Q: What is the target, and where does the binder sit?

A: It is a BppU N-terminal domain-containing protein, possibly just one domain of it. The binder, a nanobody, is modelled against several strands and their neighboring loops.

Q: Here are the sequences, each numbered sequentially rather than by an antibody scheme.

Target: MATDKIRLVQGDTAPQLQLSLTDQRTRRPLDLSAPGTTARLLFREVGADIVKATMPCFAIAGYVDPETGDVDYRPPYDVAGRGGRLAMDWSADALDTAGEFEGEVEVTFPDGRIQTAFAILKFQVREQF

Starting nanobody: QVQLVESGGGLVQAGGSLRLSCAASGYTGDFSNIGWFRQAPGKEREGVAAMNLGRGTPLYADSVKGRFTISRDKGKNTVYLQMDSLKPEDTATYYCAAYDVTSDNGSIYHWGQGTQVTVSS

Predicted starting complex, target first:
């Protein structure tokens, strides 16, 4: 069973976060490929009222199977975003504090609808030595 | 802290061979896979080959199947990419990446700095 927390080190912004968004009703990838679709991750400390950082996500092609590690570029993963795939680079102010954090992904579609991904991402940021 | 060091890139004529190495250090069990990705100028980074570190099961992109072989050094966190029958289309910067894969929660990719492979016609 994969862990439910993404582990990071305080101050280490080099690792890239990649995300797979699904439509929770259909269990199929959420199609993010329509021009004008944007996404962002709202990042906050667990228990805080204030979002610590908001970071843009960008659409990517390709999918890696969680059980096998298979790299898949077949439809819907042949077009950036069509398979619900996003990448995000960390801002310096997101990871400057150790602790427990959570992230919520918000998608804005071209027609202005906003869809918040239901699953909360969970992060553990440990102190650097 | 995970660190990845690639080596083995270079210039080779079409039909030739190269062997890339990726040495991972600082591994804590935070990721279950290691793989090779490549990016040509003006193109998106694409997966080439990957291996599960526990099971050793290799996987390949269709474009390299039968020509490239991923393997690991038993008992070490070192992964190799043997590239045979190289074509000019294989010219790219090759990156090693270590990653954990979760279906619903996102994954962290640790990238190496890349090694250049140039295949001349």

How is a swap judged?

A: Every structure and outcome here is computed from a prediction of the interface, and none is measured. Each step changes the nanobody and is compared with the reference, the best design so far.

Q: The first step is D30->Q + V101->L + S103->A. In CDR3, V101 rests on target V64 and P66 while S103 has no steady partner; D30 in CDR1 grazes target R7. What happens?

A: The calculation disfavors it, and no reliable pose emerges. Leucine may crowd that surface, but any of the swaps could be responsible.

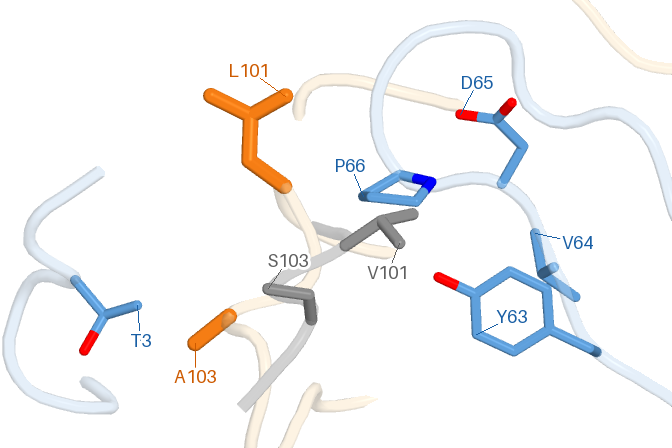
V101->L and S103->A near target V64 and P66, with old side chains gray, new ones orange and target residues blue. Each close-up shows one of several predicted models, with close polar atoms joined by dashes; the discussion ignores those that don't recur across predictions.

Q: What about V101->F + T102->W? Like V101, T102 lies by target P66, though it only brushes it.

A: The modelled interface deteriorates, leaving the placement uncertain. Adjacent aromatic rings may be too bulky here.

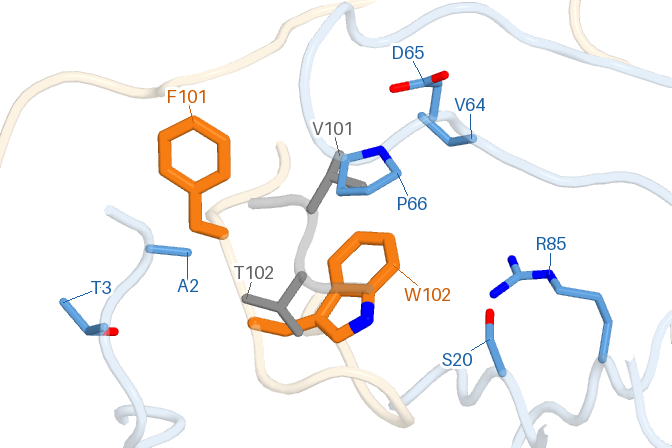
V101->F and T102->W with target V64, D65 and P66.

Q: And L59->N + I108->V? L59 in CDR2 leans on target G69 and D70; I108 in CDR3 contacts target I6, L8, P15 and L17.

A: The result is about even, so the reference stays. N59 hydrogen-bonds to the backbone of target G69 and V71, while the shorter V108 keeps only target P15. A polar gain may offset lost hydrophobic packing.

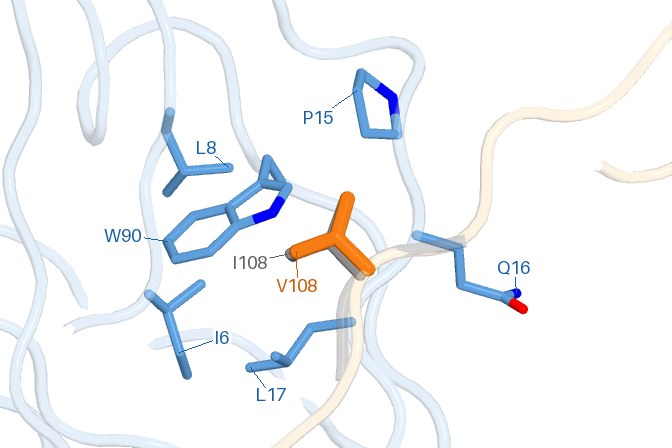
I108->V among target I6, L8, P15 and L17.

Q: Next is N33->D + T102->I. N33 in CDR1 skims target G69, as T102 does target P66.

A: This pair is disfavored, with no dependable pose. A negative charge near target D70 could be unwelcome, but such faint original contacts explain little.

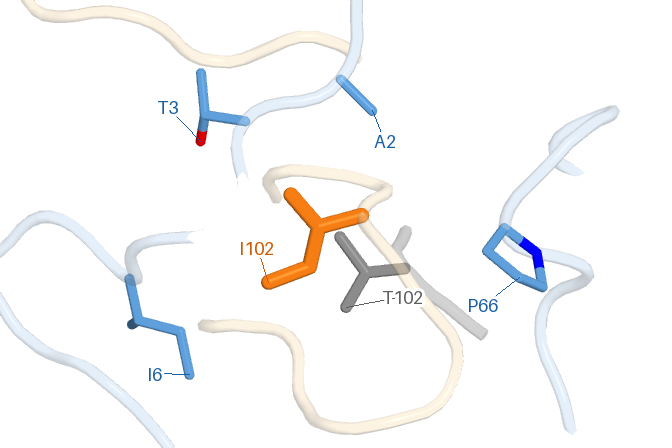
T102->I with target T3, I6 and P66.

Q: How does T102->V + S107->T + Y109->H fare? Beyond T102's light touch on target P66, S107 and Y109 pair backbone to backbone with target Q18 and Q16 respectively, and Y109's ring lies on that Q18.

A: The modelled interface worsens, and the binder has no clear placement. The pairing needs no particular side chain, so branching at 107 or a smaller ring at 109 may disturb the fit around it.

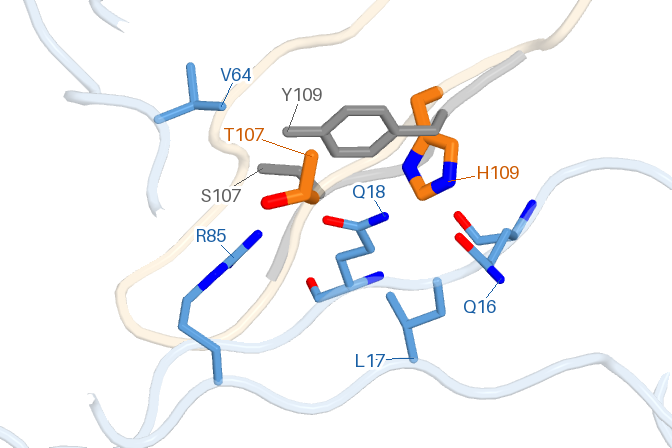
S107->T and Y109->H with target Q16, L17 and Q18.

Q: Consider G106->I + I108->L. G106 only grazes target I6, Q18, L19 and L121, while I108 sits against target I6, L8, P15 and L17.

A: The calculation favors this, and it becomes the reference. I106 packs against target I6 and L121, and L108 keeps target I6, P15 and L17, though binder L59 loses target G69. Isoleucine probably covers hydrophobic surface that glycine leaves bare, but neither swap is tested alone.

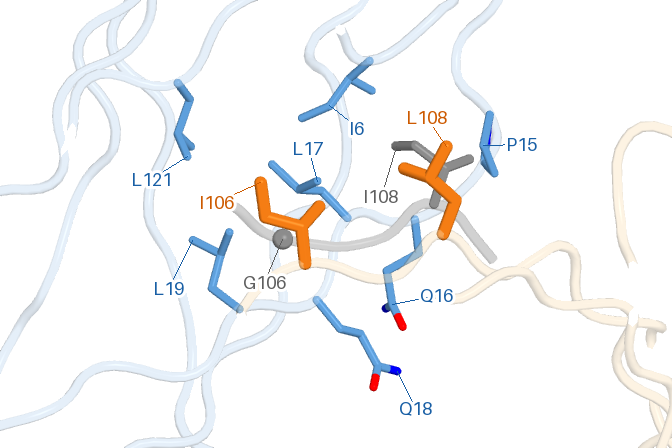
G106->I and I108->L with target I6, P15, L17 and L121.

Q: Then F31->V + N105->D + Y109->W? F31 in CDR1 has no stable contact, N105 pairs with the backbone of target S20, and Y109 engages target Q16 and Q18.

A: The modelled interface improves greatly, and all three swaps carry forward. V31 still has no partner, and the backbone bonds persist. W109 adds a hydrogen bond to target Q18 and packing on target V64. Its broad ring, which can donate a hydrogen bond, is a plausible cause, though the credit cannot be separated.

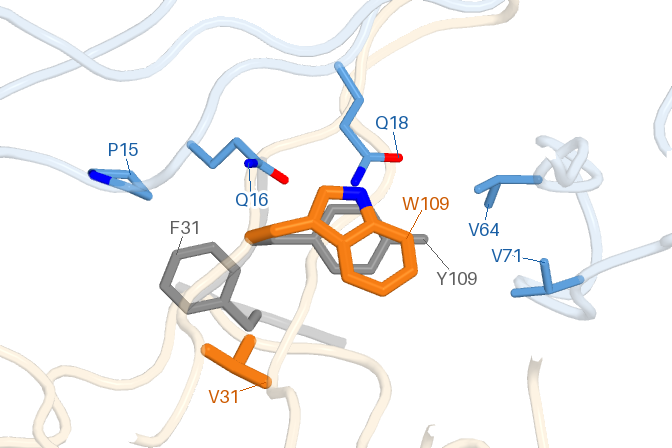
Y109->W and F31->V, with target Q16, Q18 and V64.

Q: What of D104->S + S107->A? D104 rests on target P66, and S107 pairs with target Q18.

A: It is strongly disfavored. A107 keeps the backbone bond, but S104 only skims target S20, Y63 and P66. New contacts, binder Y99 with target V64 and binder D105 with target M1, do not compensate. The lost aspartate or hydroxyl may help shape the loop.

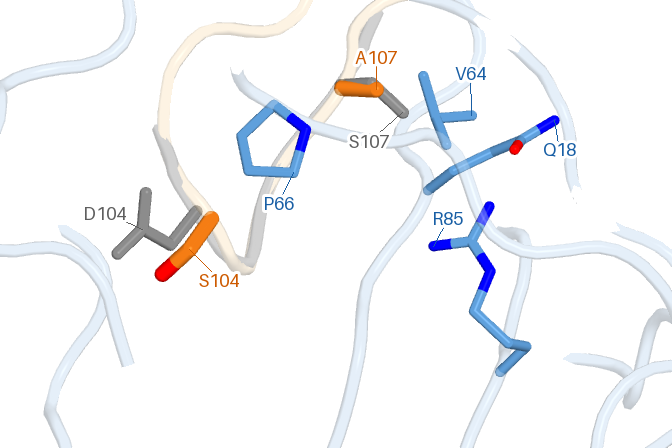
D104->S and S107->A with target Q18, P66 and R85.

Q: Now L108->F + W109->Y. L108 contacts target I6, P15 and L17; W109 meets target Q16, Q18 and V64.

A: The modelled interface deteriorates sharply, without a trustworthy pose. Phenylalanine may overfill the hydrophobic patch, while tyrosine, tolerated earlier, probably gives up tryptophan's extra contacts.

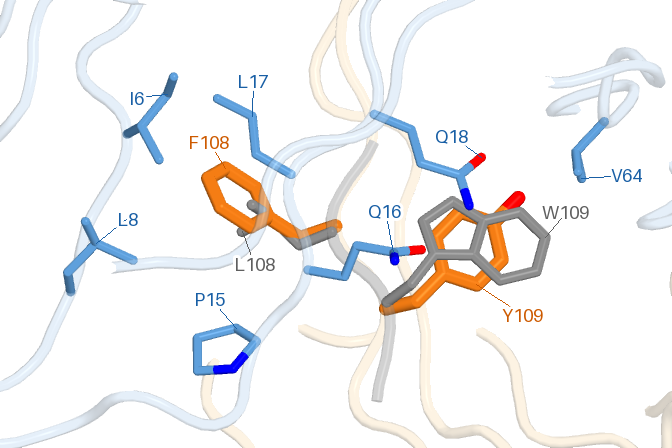
L108->F and W109->Y with target I6, P15, L17 and Q18.

Q: And N52->F + I106->T? N52 in CDR2 brushes target T68, and I106 covers target I6 and L121.

A: The calculation heavily disfavors it. The binder adopts a different pose, with F52 on target F58 and T106 lacking a steady contact. Polar threonine may suit the hydrophobic patch poorly, or the new ring may draw the binder elsewhere.

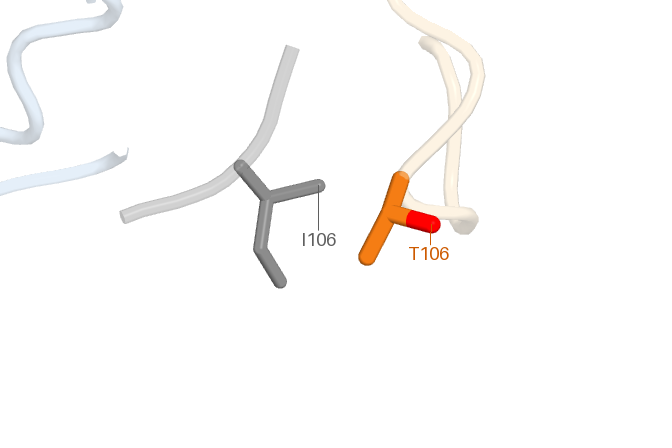
I106->T, with no target residue close enough to draw.

Q: What follows from R55->S + H110->L? R55 in CDR2 hydrogen-bonds to the backbone of target T68, and H110 lies on target P15.

A: A large deterioration of the modelled interface. The pose shifts, S55 loses its contact, and L110 meets target A14 instead. Losing histidine's flat ring against proline, or arginine's bond, could loosen the fit.

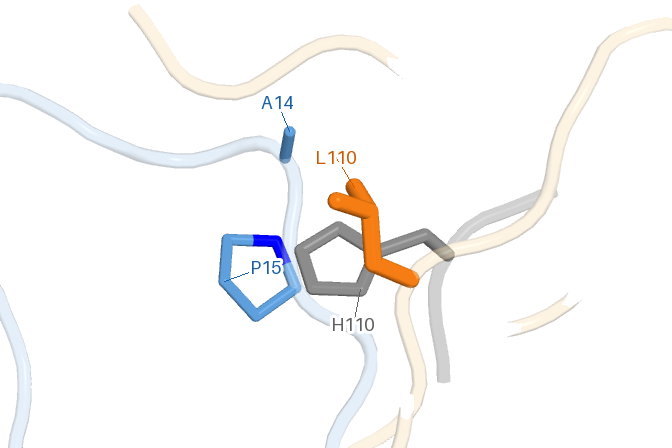
H110->L with target A14 and P15.

Q: Take V101->I + D104->R. Both old residues contact target P66, and V101 also reaches target V64.

A: This is strongly disfavored, and the binder docks differently. I101 meets target T38, P56 and F58; R104 touches target I114 and forms a salt bridge with target E106, but lies near the like-charged target R40. Added bulk and reversed charge may spoil the original fit.

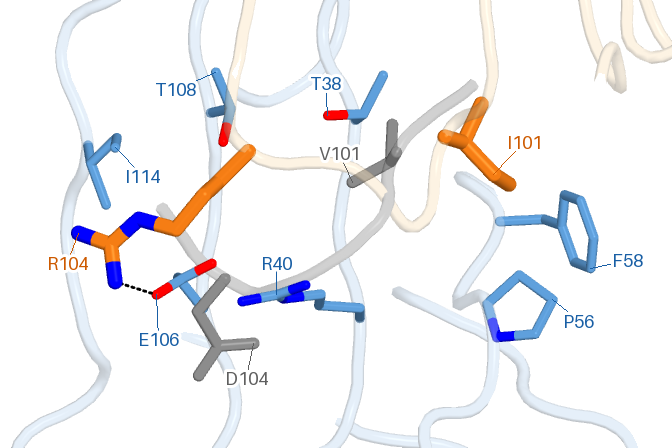
V101->I and D104->R with target R40, F58 and E106.

Q: How about Y99->L + S103->T? Y99 in CDR3 packs against target G69 and hydrogen-bonds to its backbone; S103 grazes target P66.

A: The modelled interface worsens considerably, and no pose is convincing. Leucine has neither tyrosine's ring nor its hydroxyl, a likely cost, though threonine may contribute.

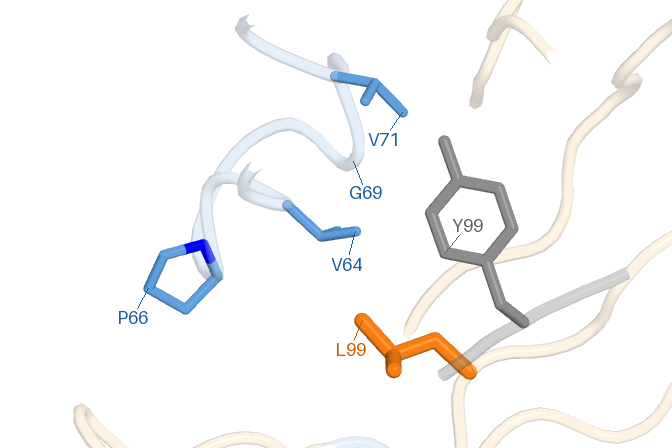
Y99->L with target V64, G69 and V71.

Q: Next, N33->R + N52->A + H110->D. Both asparagines lightly touch target T68, N33 also target G69, and H110 rests on target P15.

A: The calculation disfavors these by a wide margin, with no settled placement. Arginine may crowd the target loop, alanine's side chain cannot hydrogen-bond, and aspartate is a poor cover for proline. Which matters most is unclear.

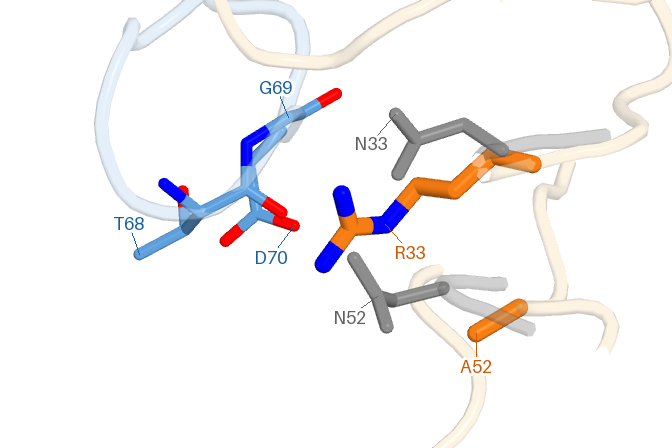
N33->R and N52->A with target T68, G69 and D70.

Q: And R55->G + D105->E? R55 bonds to the backbone of target T68, and D105 to that of target S20.

A: The modelled interface is essentially unchanged, and the reference stands. G55 loses its contact, while E105 keeps the pairing and reaches target F118. Arginine thus looks dispensable, pointing to H110->L as the likelier trouble in the earlier R55->S step.

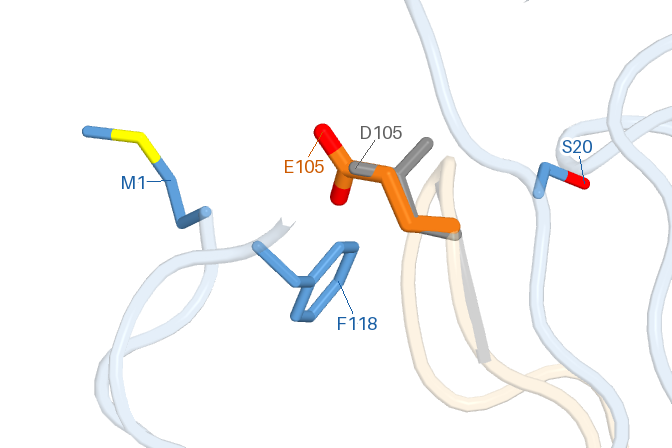
D105->E with target M1, S20 and F118.

Q: What about G29->D + D100->S, in CDR1 and CDR3? Neither old residue has a steady target contact.

A: This is favored by the calculation and becomes the reference. The new residues have no steady contacts either, but binder N33 gains a hydrogen bond to the backbone of target T68, and binder I106 reaches target L19. The effect is presumably indirect, through loop shape.

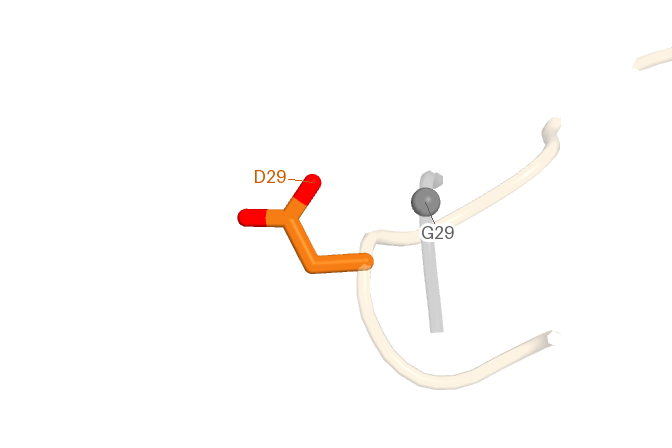
G29->D, with no target residue near enough to show.

Q: Then D105->F + S107->L? The old residues pair with the backbones of target S20 and Q18 respectively.

A: The modelled interface deteriorates badly, and the pose is unresolved. Large hydrophobic side chains may obstruct the close approach that strand pairing needs.

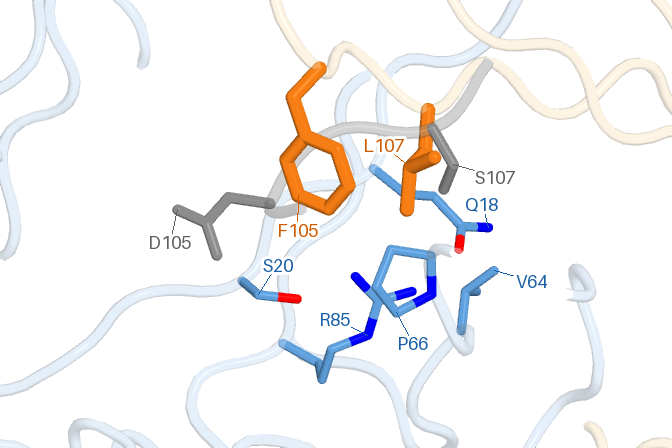
D105->F and S107->L with target Q18, S20 and R85.

Q: And S107->I + L108->N? S107 pairs with target Q18, and L108 lies on target I6, P15 and L17.

A: It is strongly disfavored, with no credible pose. Asparagine would put a polar amide on a hydrophobic patch, and isoleucine may be too bulky at 107.

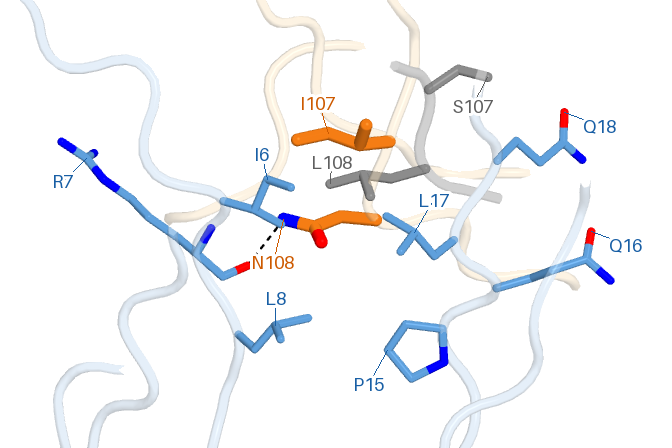
S107->I and L108->N with target I6, P15, L17 and Q18.

Q: Which design comes out best?

A: The one carrying G29->D + F31->V + D100->S + N105->D + G106->I + I108->L + Y109->W. The calculation favors it greatly over the start, and its interface is confidently predicted.

Final nanobody: QVQLVESGGGLVQAGGSLRLSCAASGYTDDVSNIGWFRQAPGKEREGVAAMNLGRGTPLYADSVKGRFTISRDKGKNTVYLQMDSLKPEDTATYYCAAYSVTSDDISLWHWGQGTQVTVSS

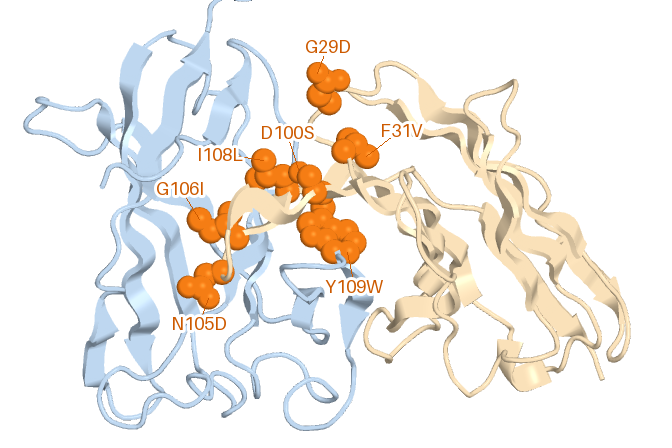
The final complex, target pale blue and binder pale orange, with side chains that differ from the start as orange spheres.

Q: What does this target want from a binder?

A: The predictions favor a CDR3 that runs alongside a target strand, with binder positions 105, 107 and 109 pairing with target S20, Q18 and Q16. They favor aliphatic side chains in between, I106 on target I6, L19 and L121 and L108 on target I6, P15 and L17, followed by tryptophan at 109 against target Q18 and histidine at 110 on target P15. Position 105 accepts asparagine, aspartate or glutamate, and 107 does best as serine.

On the neighboring target loop, the favored design keeps binder V101 and D104 on P66, with binder N33, N52 and Y99 hydrogen-bonding to the backbone at target T68 and G69.

Since the swaps come in groups, the cautions are inferences: avoid extra bulk at binder positions 101, 102 and 107, polar residues at 106 or 108, an aromatic ring at 105 or 108, and a positive charge at 104.